Substitutions in a nanobody designed against a bacterial DUF302 protein

The target was a bacterial DUF302 domain-containing protein: MRLYLLEDFTSDQITAITSRLNEMELAGAMEGIYWLPCPQELLSDVQKDHTEECGPHCMAVEINGTELRMELLVRARNKLRCECVSYASPELRAHMIKYIDDMLTELDIYV

The starting binder was a nanobody of 113 residues: QVQLVESGGGLVQPGRSLRLSCAASGYTIKYKVIAWYRQAPGKQRELVASIGKYIGTSYADSVKGRFTISRDNGKNTVYLQMNSLKPEDTAVYYCNVQFRDYWGQGTQVTVSS

Backbone model:
């Protein structure tokens, strides 16, 4: 399993991160799980071809205790198992990591 | 109560331009991922472009280089600038918060000679 892991947040920092993710309307059905949409142009050809049936494609973020974990697996929101579910390319991975880091910077959170 | 209202559609000749507007009321779009979709008769609705504060902009391959999505948070409005229009761009265009399942009436764009 490949993850982007950030840990040792304070309680106030977790609250701020959670509040922002909720404002973005990214919360999933399970508590502490959020779905970050992947930009279409950074998806693989298979993922692009599957966007209508399986998409949108996203990455899961979990807030657990004092940790934030982003799985680097690209998931299809409407299909549990498919060949379009695969680990992010280096370019997509860097973009999604920057997404998290930019949000934290705006919240004045440095880890 | 939450409304996203599309406007700016019309009938244009191929090669021309249109600018669509998506105005939000009762709803602050600053942190939302807002997307434009389109649906041609007899086809599935497809994602055209999206914009989010942290994620930036993204485009479908079929419109990249011709369409530009932008946002004015002060006016609580998202725009889609559509240049070099082609007959295959003919559709009803919708704006929506990404992942949301309810839709407005949209705005018709017809590209015909």
């Amino acid at each position: 399993m490949r993850l982007y892991l950030l840990e040792d947040f304070t309680s106030d920092q977790i609250t701020a991160i959670t509040s922002r993710l909720n404002e973005m309307e990214l919360a999933g059905a399970m508590e502490g799980i959020y779905w970050l949409p992947c930009p279409q142009e950074l998806l693989s050809d298979v993922q692009k071809d599957h966007t209508e049936e399986c998409g949108p494609h996203c990455m899961a973020v979990e807030i657990n205790g004092t940790e934030l974990r982003m799985e680097l697996l690209v998931r299809a929101r409407n299909k549990l198992r498919c060949e379009c579910v695969s680990y992010a390319s280096p370019e997509l991975r860097a973009h999604m990591i920057k997404y998290i880091d930019d949000m934290l910077t705006e919240l004045d959170i440095y880890v | 109560q939450v409304q996203l209202v599309e406007s700016g559609g019309g009938l244009v000749q191929p090669g021309r331009s249109l600018r669509l507007s998506c105005a939000a009321s009762g709803y602050t779009i600053k942190y939302k991922v807002i997307a434009w979709y389109r649906q041609a008769p007899g086809k599935q609705r497809e994602l055209v472009a999206s914009i989010g504060k942290y994620i930036g902009t993204s485009y479908a391959d079929s419109v990249k280089g011709r369409f530009t999505i932008s946002r004015d948070n002060g006016k609580n409005t998202v725009y889609l600038q559509m240049n070099s229009l082609k007959p295959e761009d003919t559709a009803v265009y919708y704006c929506n918060v990404q992942f949301r399942d309810y839709w407005g009436q949209g705005t018709q764009v017809t590209v015909s000679s």

Residues are numbered sequentially along each chain, without an antibody numbering scheme. All structures and binding effects described here are computed predictions and should not be taken for experimental results.

The site on the target included helical residues R20, E23, M24, H95, Y99, D102, M103 and E106, strand residues W35 and P37, and loop residues E25, L26, P39, P56 and R77. The binder's CDR1 faced the target's R20 to E25 stretch and P37, its CDR2 reached from the helices across to P39, Q40 and E41, and its CDR3 lay against L26, P37, P56 and R77. Its framework met the target's K48 and E52. Each mutant was made from, and compared with, the best design so far, called the parent sequence.

1. Introducing Y to N at position 54 was predicted to lower binding to the target greatly. In the parent, this CDR2 tyrosine hydrogen-bonded to the target's R20 and E106 and packed against R20, M24, Y99, D102, M103 and E106. The mutant could not be placed reliably on the target. Asparagine can form hydrogen bonds, but it probably lacked the reach and surface to replace the ring. The parent was kept.

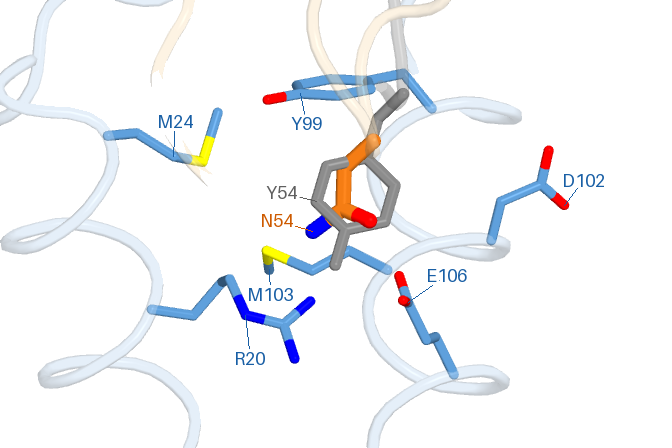
Y to N at position 54, with the old side chain in gray, the new one in orange, and target residues R20, M24, Y99, D102, M103 and E106 in blue. Here and below, any dashes link polar atoms that lie close in one sampled model; the description keeps to bonds found in a majority of the models.

2. With I to S at position 55, the binder was expected to bind far less avidly. The CDR2 isoleucine had rested on the target's P37, P39 and Y99, with its backbone hydrogen-bonded to H95. No dependable binding geometry emerged for the mutant. Proline and tyrosine rings offer nonpolar faces, which a small polar serine would presumably cover poorly. The substitution was dropped.

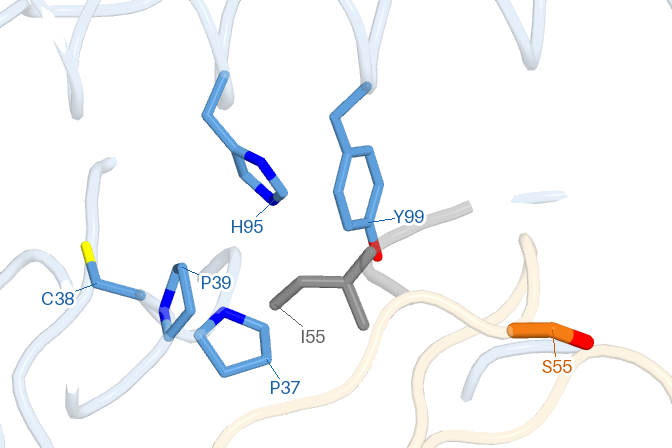
I to S at position 55, laid onto the parent's pose, with target residues P37, C38, P39, H95 and Y99.

3. After V to I at position 33, the modelled binder held the target more tightly than the parent did. Both side chains packed on the target's P37 from CDR1, so no new partner explained the gain. Isoleucine keeps valine's branched shape and adds a carbon, which may have filled the space beside the proline better. This mutant became the parent sequence.

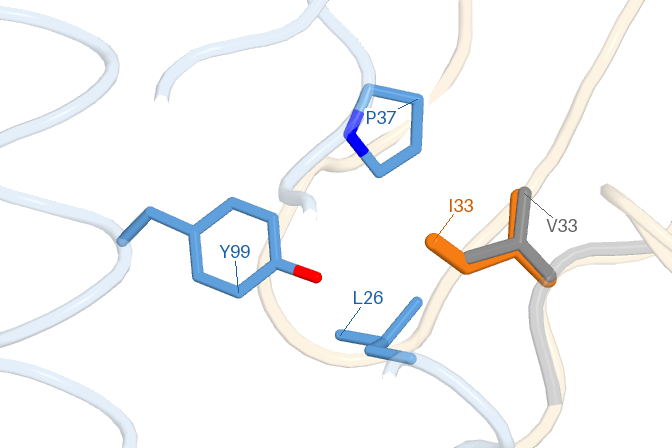
V to I at position 33, with target residues L26, P37 and Y99.

4. With K to G at position 53 applied, predicted binding was reduced. The CDR2 lysine had packed against the target's E106 and formed a salt bridge with it, whereas glycine made no lasting contact. The binder's K32 also lost a salt bridge to the target's E25, although the binder's Y27 gained a hydrogen bond there. Losing the charge pair was a likely cause, perhaps along with a more flexible loop. The parent stayed.

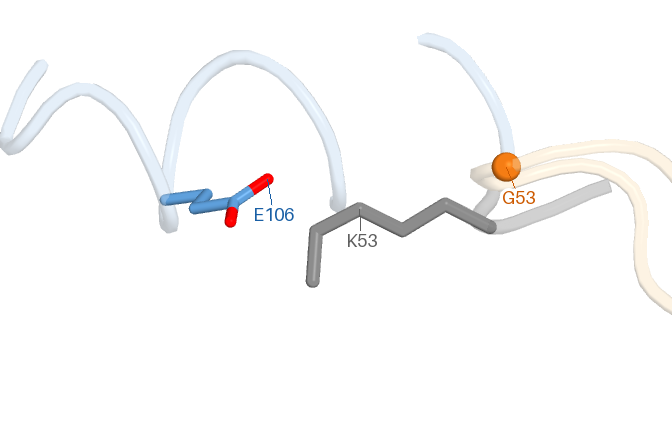
K to G at position 53, with target residue E106.

5. Y to Q at position 31 and Y to H at position 54, both within the binding region, strongly disfavored binding in the prediction. The binder's Y31 had lain against the target's R20 and E23, next to the helical patch held by the binder's Y54. The mutant's position on the target was uncertain. Both replacements were smaller and more polar, but their separate effects could not be told apart. Neither was kept.

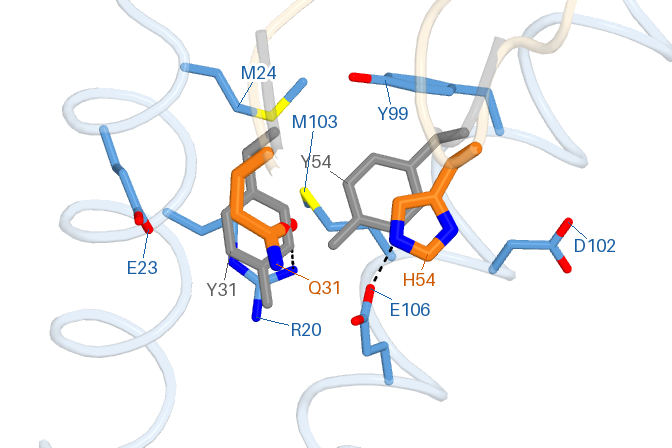
Y to H at position 54 and Y to Q at position 31, with target residues R20, E23, M24, Y99, D102, M103 and E106.

6. Introducing Y to R at position 31 lowered computed binding. Arginine preserved the packing on the target's R20 and E23 and added a salt bridge to E23. However, it also brought a positive charge close to R20, and the binder's Y54 stopped packing on that residue. With opposite charges side by side on the target, repulsion from one may have outweighed attraction to the other. The parent was retained.

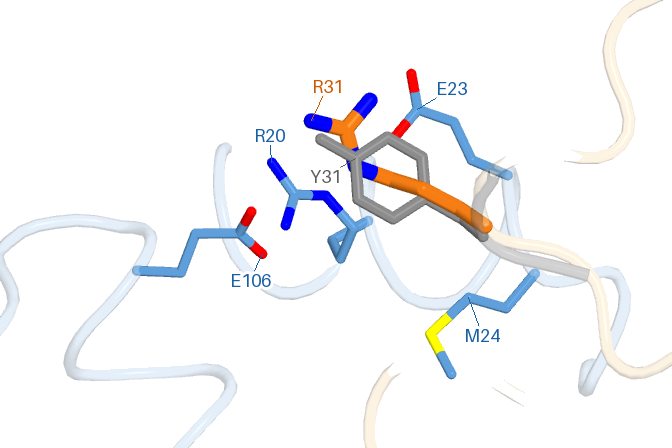
Y to R at position 31, with target residues R20, E23, M24 and E106.

7. With Q to I at position 98 and F to L at position 99, the binder was predicted to bind more avidly. In CDR3, isoleucine packed on the target's P37 as glutamine had, but with a wholly nonpolar side chain. Leucine kept phenylalanine's contacts with the target's P37, P56 and R77 while giving up L26, W35 and C58. The binder's R100 gained a hydrogen bond to the backbone of the target's E25, and the binder's K32 traded its salt bridge with E25 for packing on E23 and M24. The loops may have settled into a better fit, though neither substitution could be credited alone. Both entered the parent sequence.

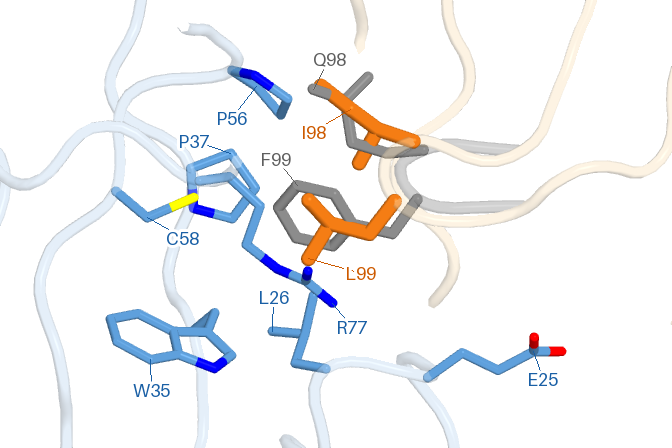
F to L at position 99 and Q to I at position 98, with target residues E25, L26, W35, P37, P56, C58 and R77.

8. After K to N at position 32 and T to Q at position 57, the modelled binder held on far more loosely than the parent. The CDR1 lysine had lain along the target's E23, M24 and E25 and hydrogen-bonded to the backbone of E23. Asparagine made only a hydrogen bond to E25, and the binder's R100 lost its hold on that residue. Position 57 merely grazed the target's E41 before and after, so suspicion fell on position 32, without proof. Both substitutions were discarded.

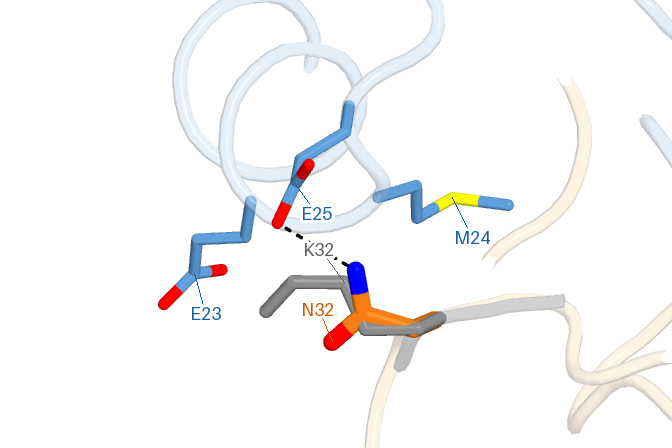
K to N at position 32, with target residues E23, M24 and E25.

9. With Y to N at position 54 and S to N at position 58 applied, binding was expected to be greatly reduced. The binder's N54 packed on the target's Y99 and found hydrogen bonds to P37 and H95, but lost R20, M24, D102, M103 and E106. The binder's N58 kept serine's hydrogen bond to the backbone of the target's Q40, while its packing moved from P39 and E41 to Q40. As mutant 1 suggested, losing the tyrosine could have been enough to explain the result. The parent was unchanged.

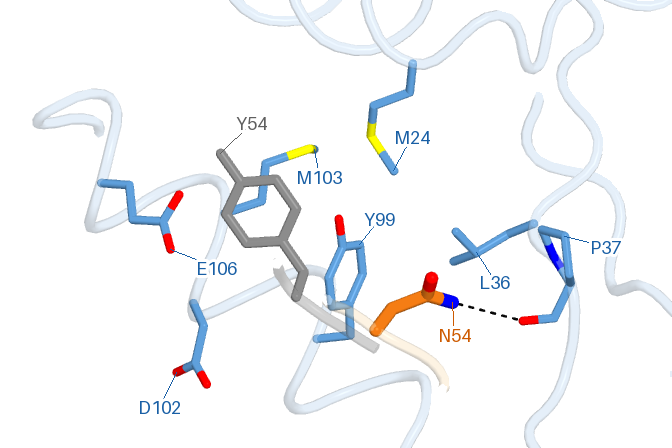
Y to N at position 54, with target residues M24, L36, P37, Y99, D102, M103 and E106.

10. S to E at position 58 together with L to Y at position 99 disfavored predicted binding. The binder's new tyrosine added packing on the target's L26 and W35 and a hydrogen bond to the W35 backbone, and the glutamate added one to the backbone of the target's E41. Meanwhile, the binder's I55 shifted from the target's C38 and P39 to P37 and lost its backbone bond to H95. The larger side chains may have unseated CDR2, and an acid near the target's E41 may have been unwelcome. Neither was carried forward.

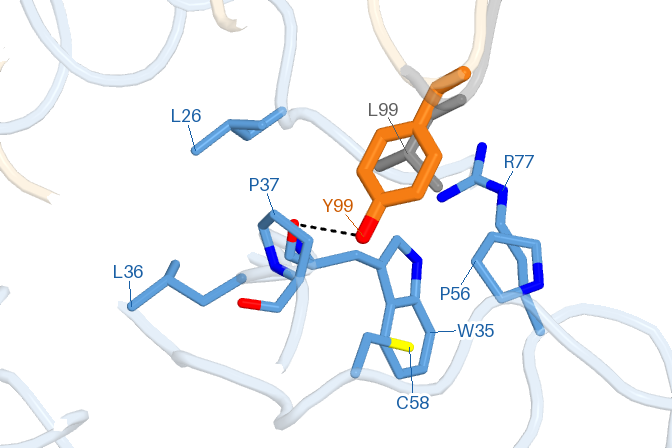
L to Y at position 99, with target residues L26, W35, L36, P37, P56, C58 and R77.

11. Introducing K to T at position 32 was computed to lower binding sharply. Threonine still packed on the target's M24 and E25 but lost both the packing on E23 and the hydrogen bond to its backbone. New contacts from the binder's Y31 to the target's R20 and M24 did not compensate. Together with mutant 8, this suggested that lysine's length and positive charge suited this acidic stretch. The parent stood.

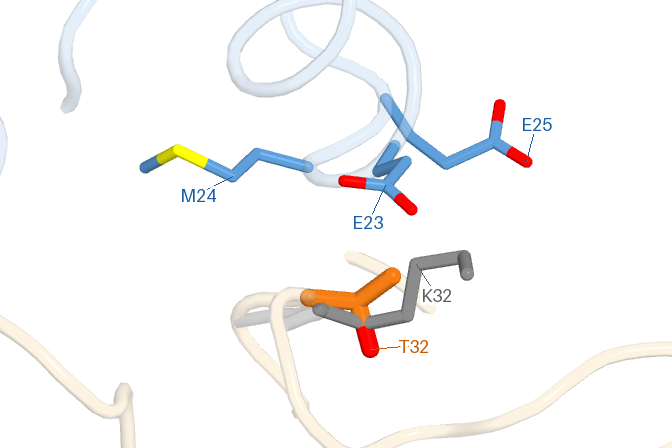
K to T at position 32, with target residues E23, M24 and E25.

12. With Y to L at position 31 and I to Y at position 55, the binder was expected to bind more avidly. Leucine kept the packing on the target's R20 and E23 and extended it to M24. The new tyrosine lay on the target's P37, P39 and Y99, exchanging C38 for P37 and preserving the backbone bond to H95. The binder's S58 gained a hydrogen bond to the backbone of the target's E41, although the binder's K53 now sat near the like-charged R20 of the target. Leucine pairs well with methionine, as aromatic rings do with prolines, so either substitution may have helped. The pair joined the parent sequence.

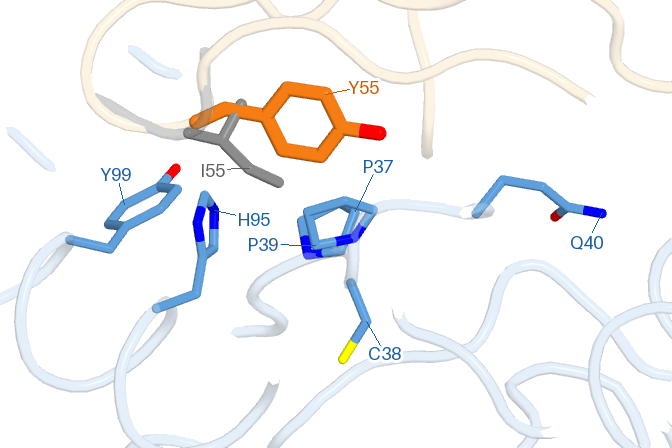
I to Y at position 55, with target residues P37, C38, P39, Q40, H95 and Y99.

13. After Y to G at position 55 and Y to F at position 102, the binder's predicted grip was far looser than the parent's. The mutant had no trustworthy placement. Glycine removed the whole ring that had covered the target's P37, P39 and Y99, whereas the other substitution removed only a hydroxyl from a CDR3 residue that brushed the target's E25. Position 55 was the likelier cause, in keeping with mutant 2. Both were dropped.

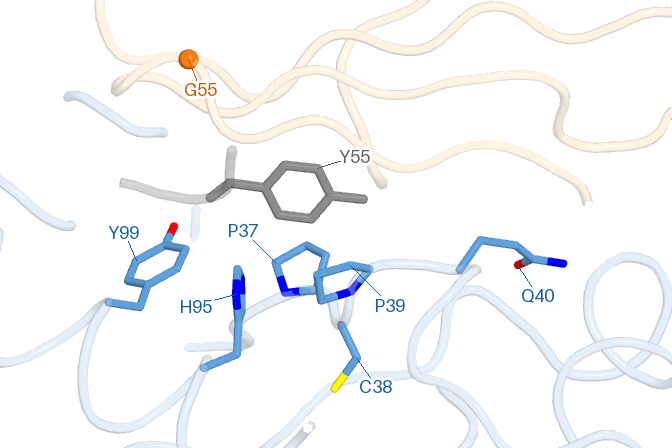
Y to G at position 55, laid onto the parent's pose, with target residues P37, C38, P39, Q40, H95 and Y99.

14. With L to S at position 31 and Y to Q at position 59 applied, modelled binding was greatly reduced. How the mutant would sit on the target remained unresolved. Serine was probably too small to match leucine's packing on the target's R20, E23 and M24. The binder's Y59 had bonded to the target's E41 through its backbone, so the contacts did not reveal what its side chain contributed. The parent was kept.

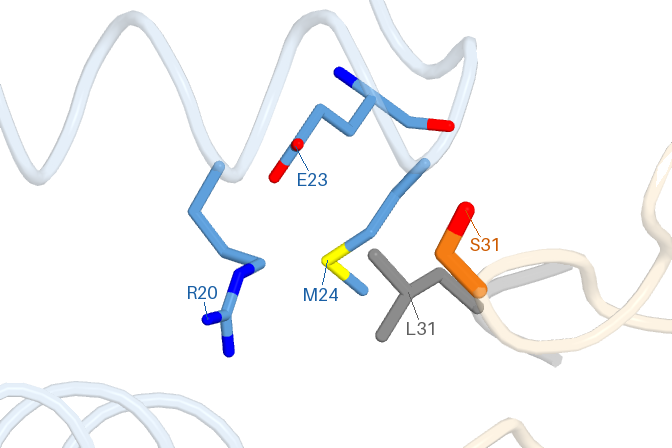
L to S at position 31, laid onto the parent's pose, with target residues R20, E23 and M24.

15. K to P at position 32, within the binding region, was predicted to disfavor binding strongly. Lysine had hydrogen-bonded to the backbone of the target's E23 and packed on M24 and E25, but the mutant gave no reliable complex. Like asparagine and threonine, proline lacks lysine's reach and charge, and its ring may also have distorted CDR1. The lysine stayed.

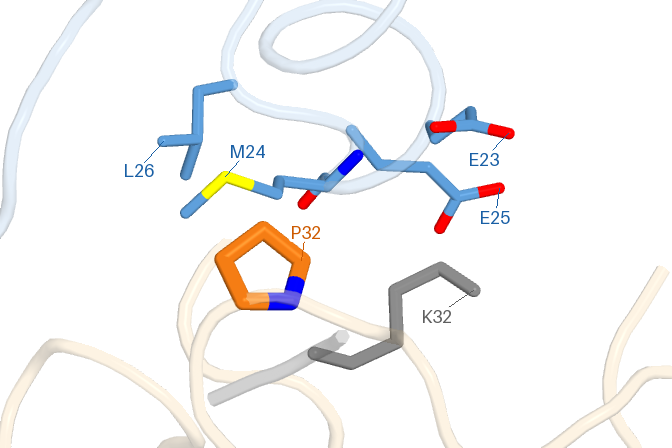
K to P at position 32, laid onto the parent's pose, with target residues E23, M24, E25 and L26.

16. Introducing L to D at position 31 lowered expected binding severely. The mutant could not be positioned with any certainty. Aspartate might have paired with the target's R20, but it would also have faced E23 and offered little nonpolar surface to M24. Taken with mutant 6, this suggested that neither charge suited the position. The parent remained.

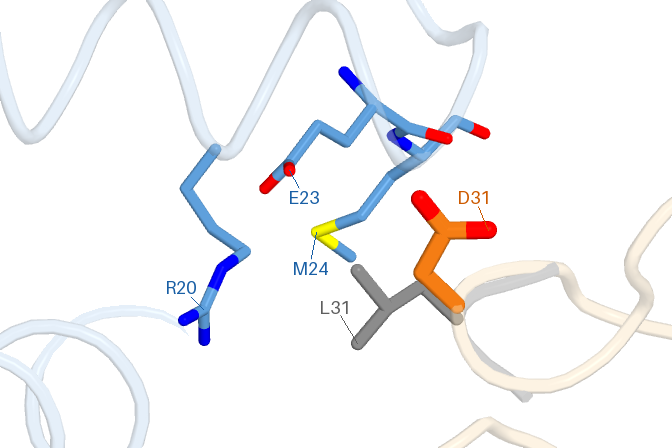
L to D at position 31, laid onto the parent's pose, with target residues R20, E23 and M24.

17. With Y to L at position 27 and L to F at position 31, the binder was predicted to bind about as avidly as before. Position 27 in CDR1 lost its hydrogen bond to the target's E25 and almost all its packing, while the binder's Y102 gained a hydrogen bond to that residue. Phenylalanine packed on the target's R20 and E23 but not M24. Both substitutions may have been tolerated, or their effects may have cancelled. The parent was not replaced.

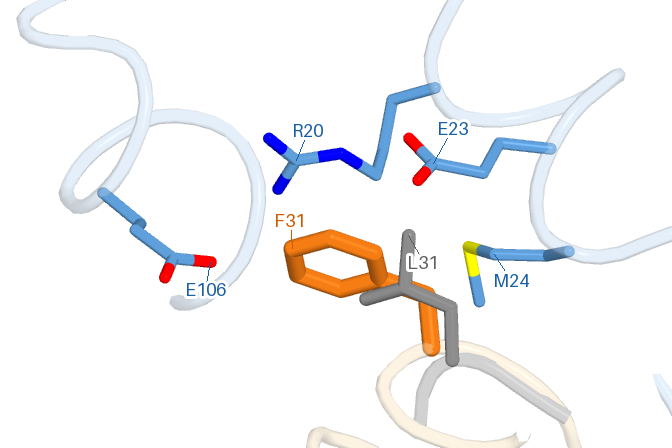
L to F at position 31, with target residues R20, E23, M24 and E106.

18. After Y to V at position 54 and Y to R at position 102, the computed hold on the target was looser than the parent's. Valine packed on the target's Y99 and D102 but lost M24, M103 and E106, along with both hydrogen bonds. Arginine made no persistent contact, where tyrosine had only skimmed the target's E25. The decline was milder than with asparagine or histidine at position 54, perhaps because valine kept some nonpolar packing, though the parents and accompanying substitutions differed. Neither substitution was kept.

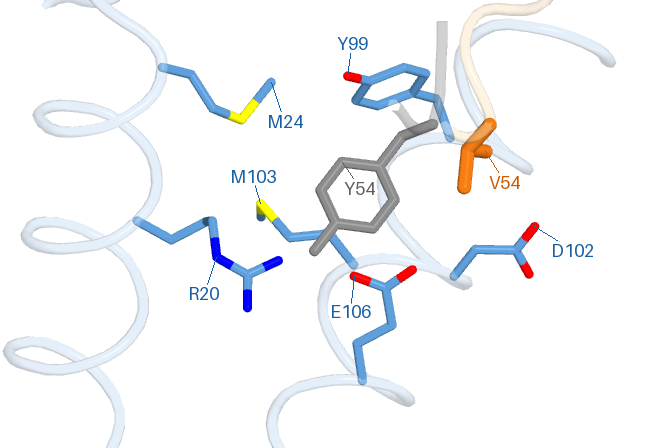
Y to V at position 54, with target residues R20, M24, Y99, D102, M103 and E106.

The best design overall was mutant 12: QVQLVESGGGLVQPGRSLRLSCAASGYTIKLKIIAWYRQAPGKQRELVASIGKYYGTSYADSVKGRFTISRDNGKNTVYLQMNSLKPEDTAVYYCNVILRDYWGQGTQVTVSS

It carried Y to L at position 31, V to I at position 33, I to Y at position 55, Q to I at position 98 and F to L at position 99. It was predicted to bind far better than the starting design, although its modelled interface was only moderately certain.

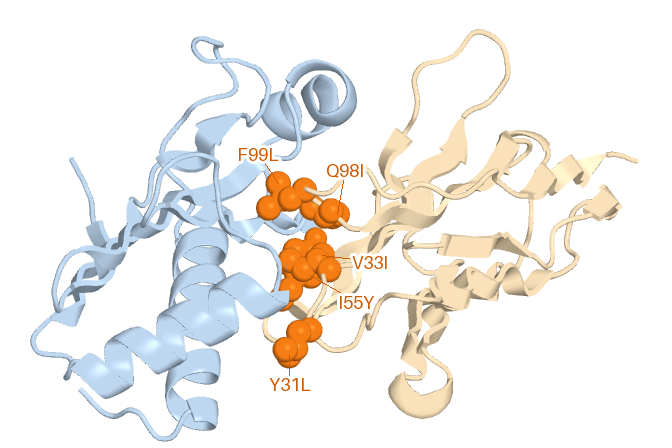
The whole final complex, with the target in pale blue, the binder in pale orange, and side chains that differ from the start as orange spheres.

Against this target, the predictions favored an interface carried by CDR1 and CDR2. At binder position 54 they favored tyrosine, whose ring covered the target's M24, Y99 and M103 while its hydroxyl could reach R20 and E106. Position 55 called for a bulky, largely nonpolar side chain over the target's P37, P39 and Y99. Lysine was preferred at position 32, along the target's E23 to E25, and at position 53, opposite its E106. Position 31 suited a sizeable uncharged residue such as leucine, tyrosine or phenylalanine. Around the target's P37, the predictions favored isoleucine at binder position 33 and, as a pair, isoleucine at 98 and leucine at 99. They argued against smaller side chains at binder positions 32, 53, 54 and 55, against either charge at 31, and against assuming that an extra salt bridge or hydrogen bond would improve the interface as a whole.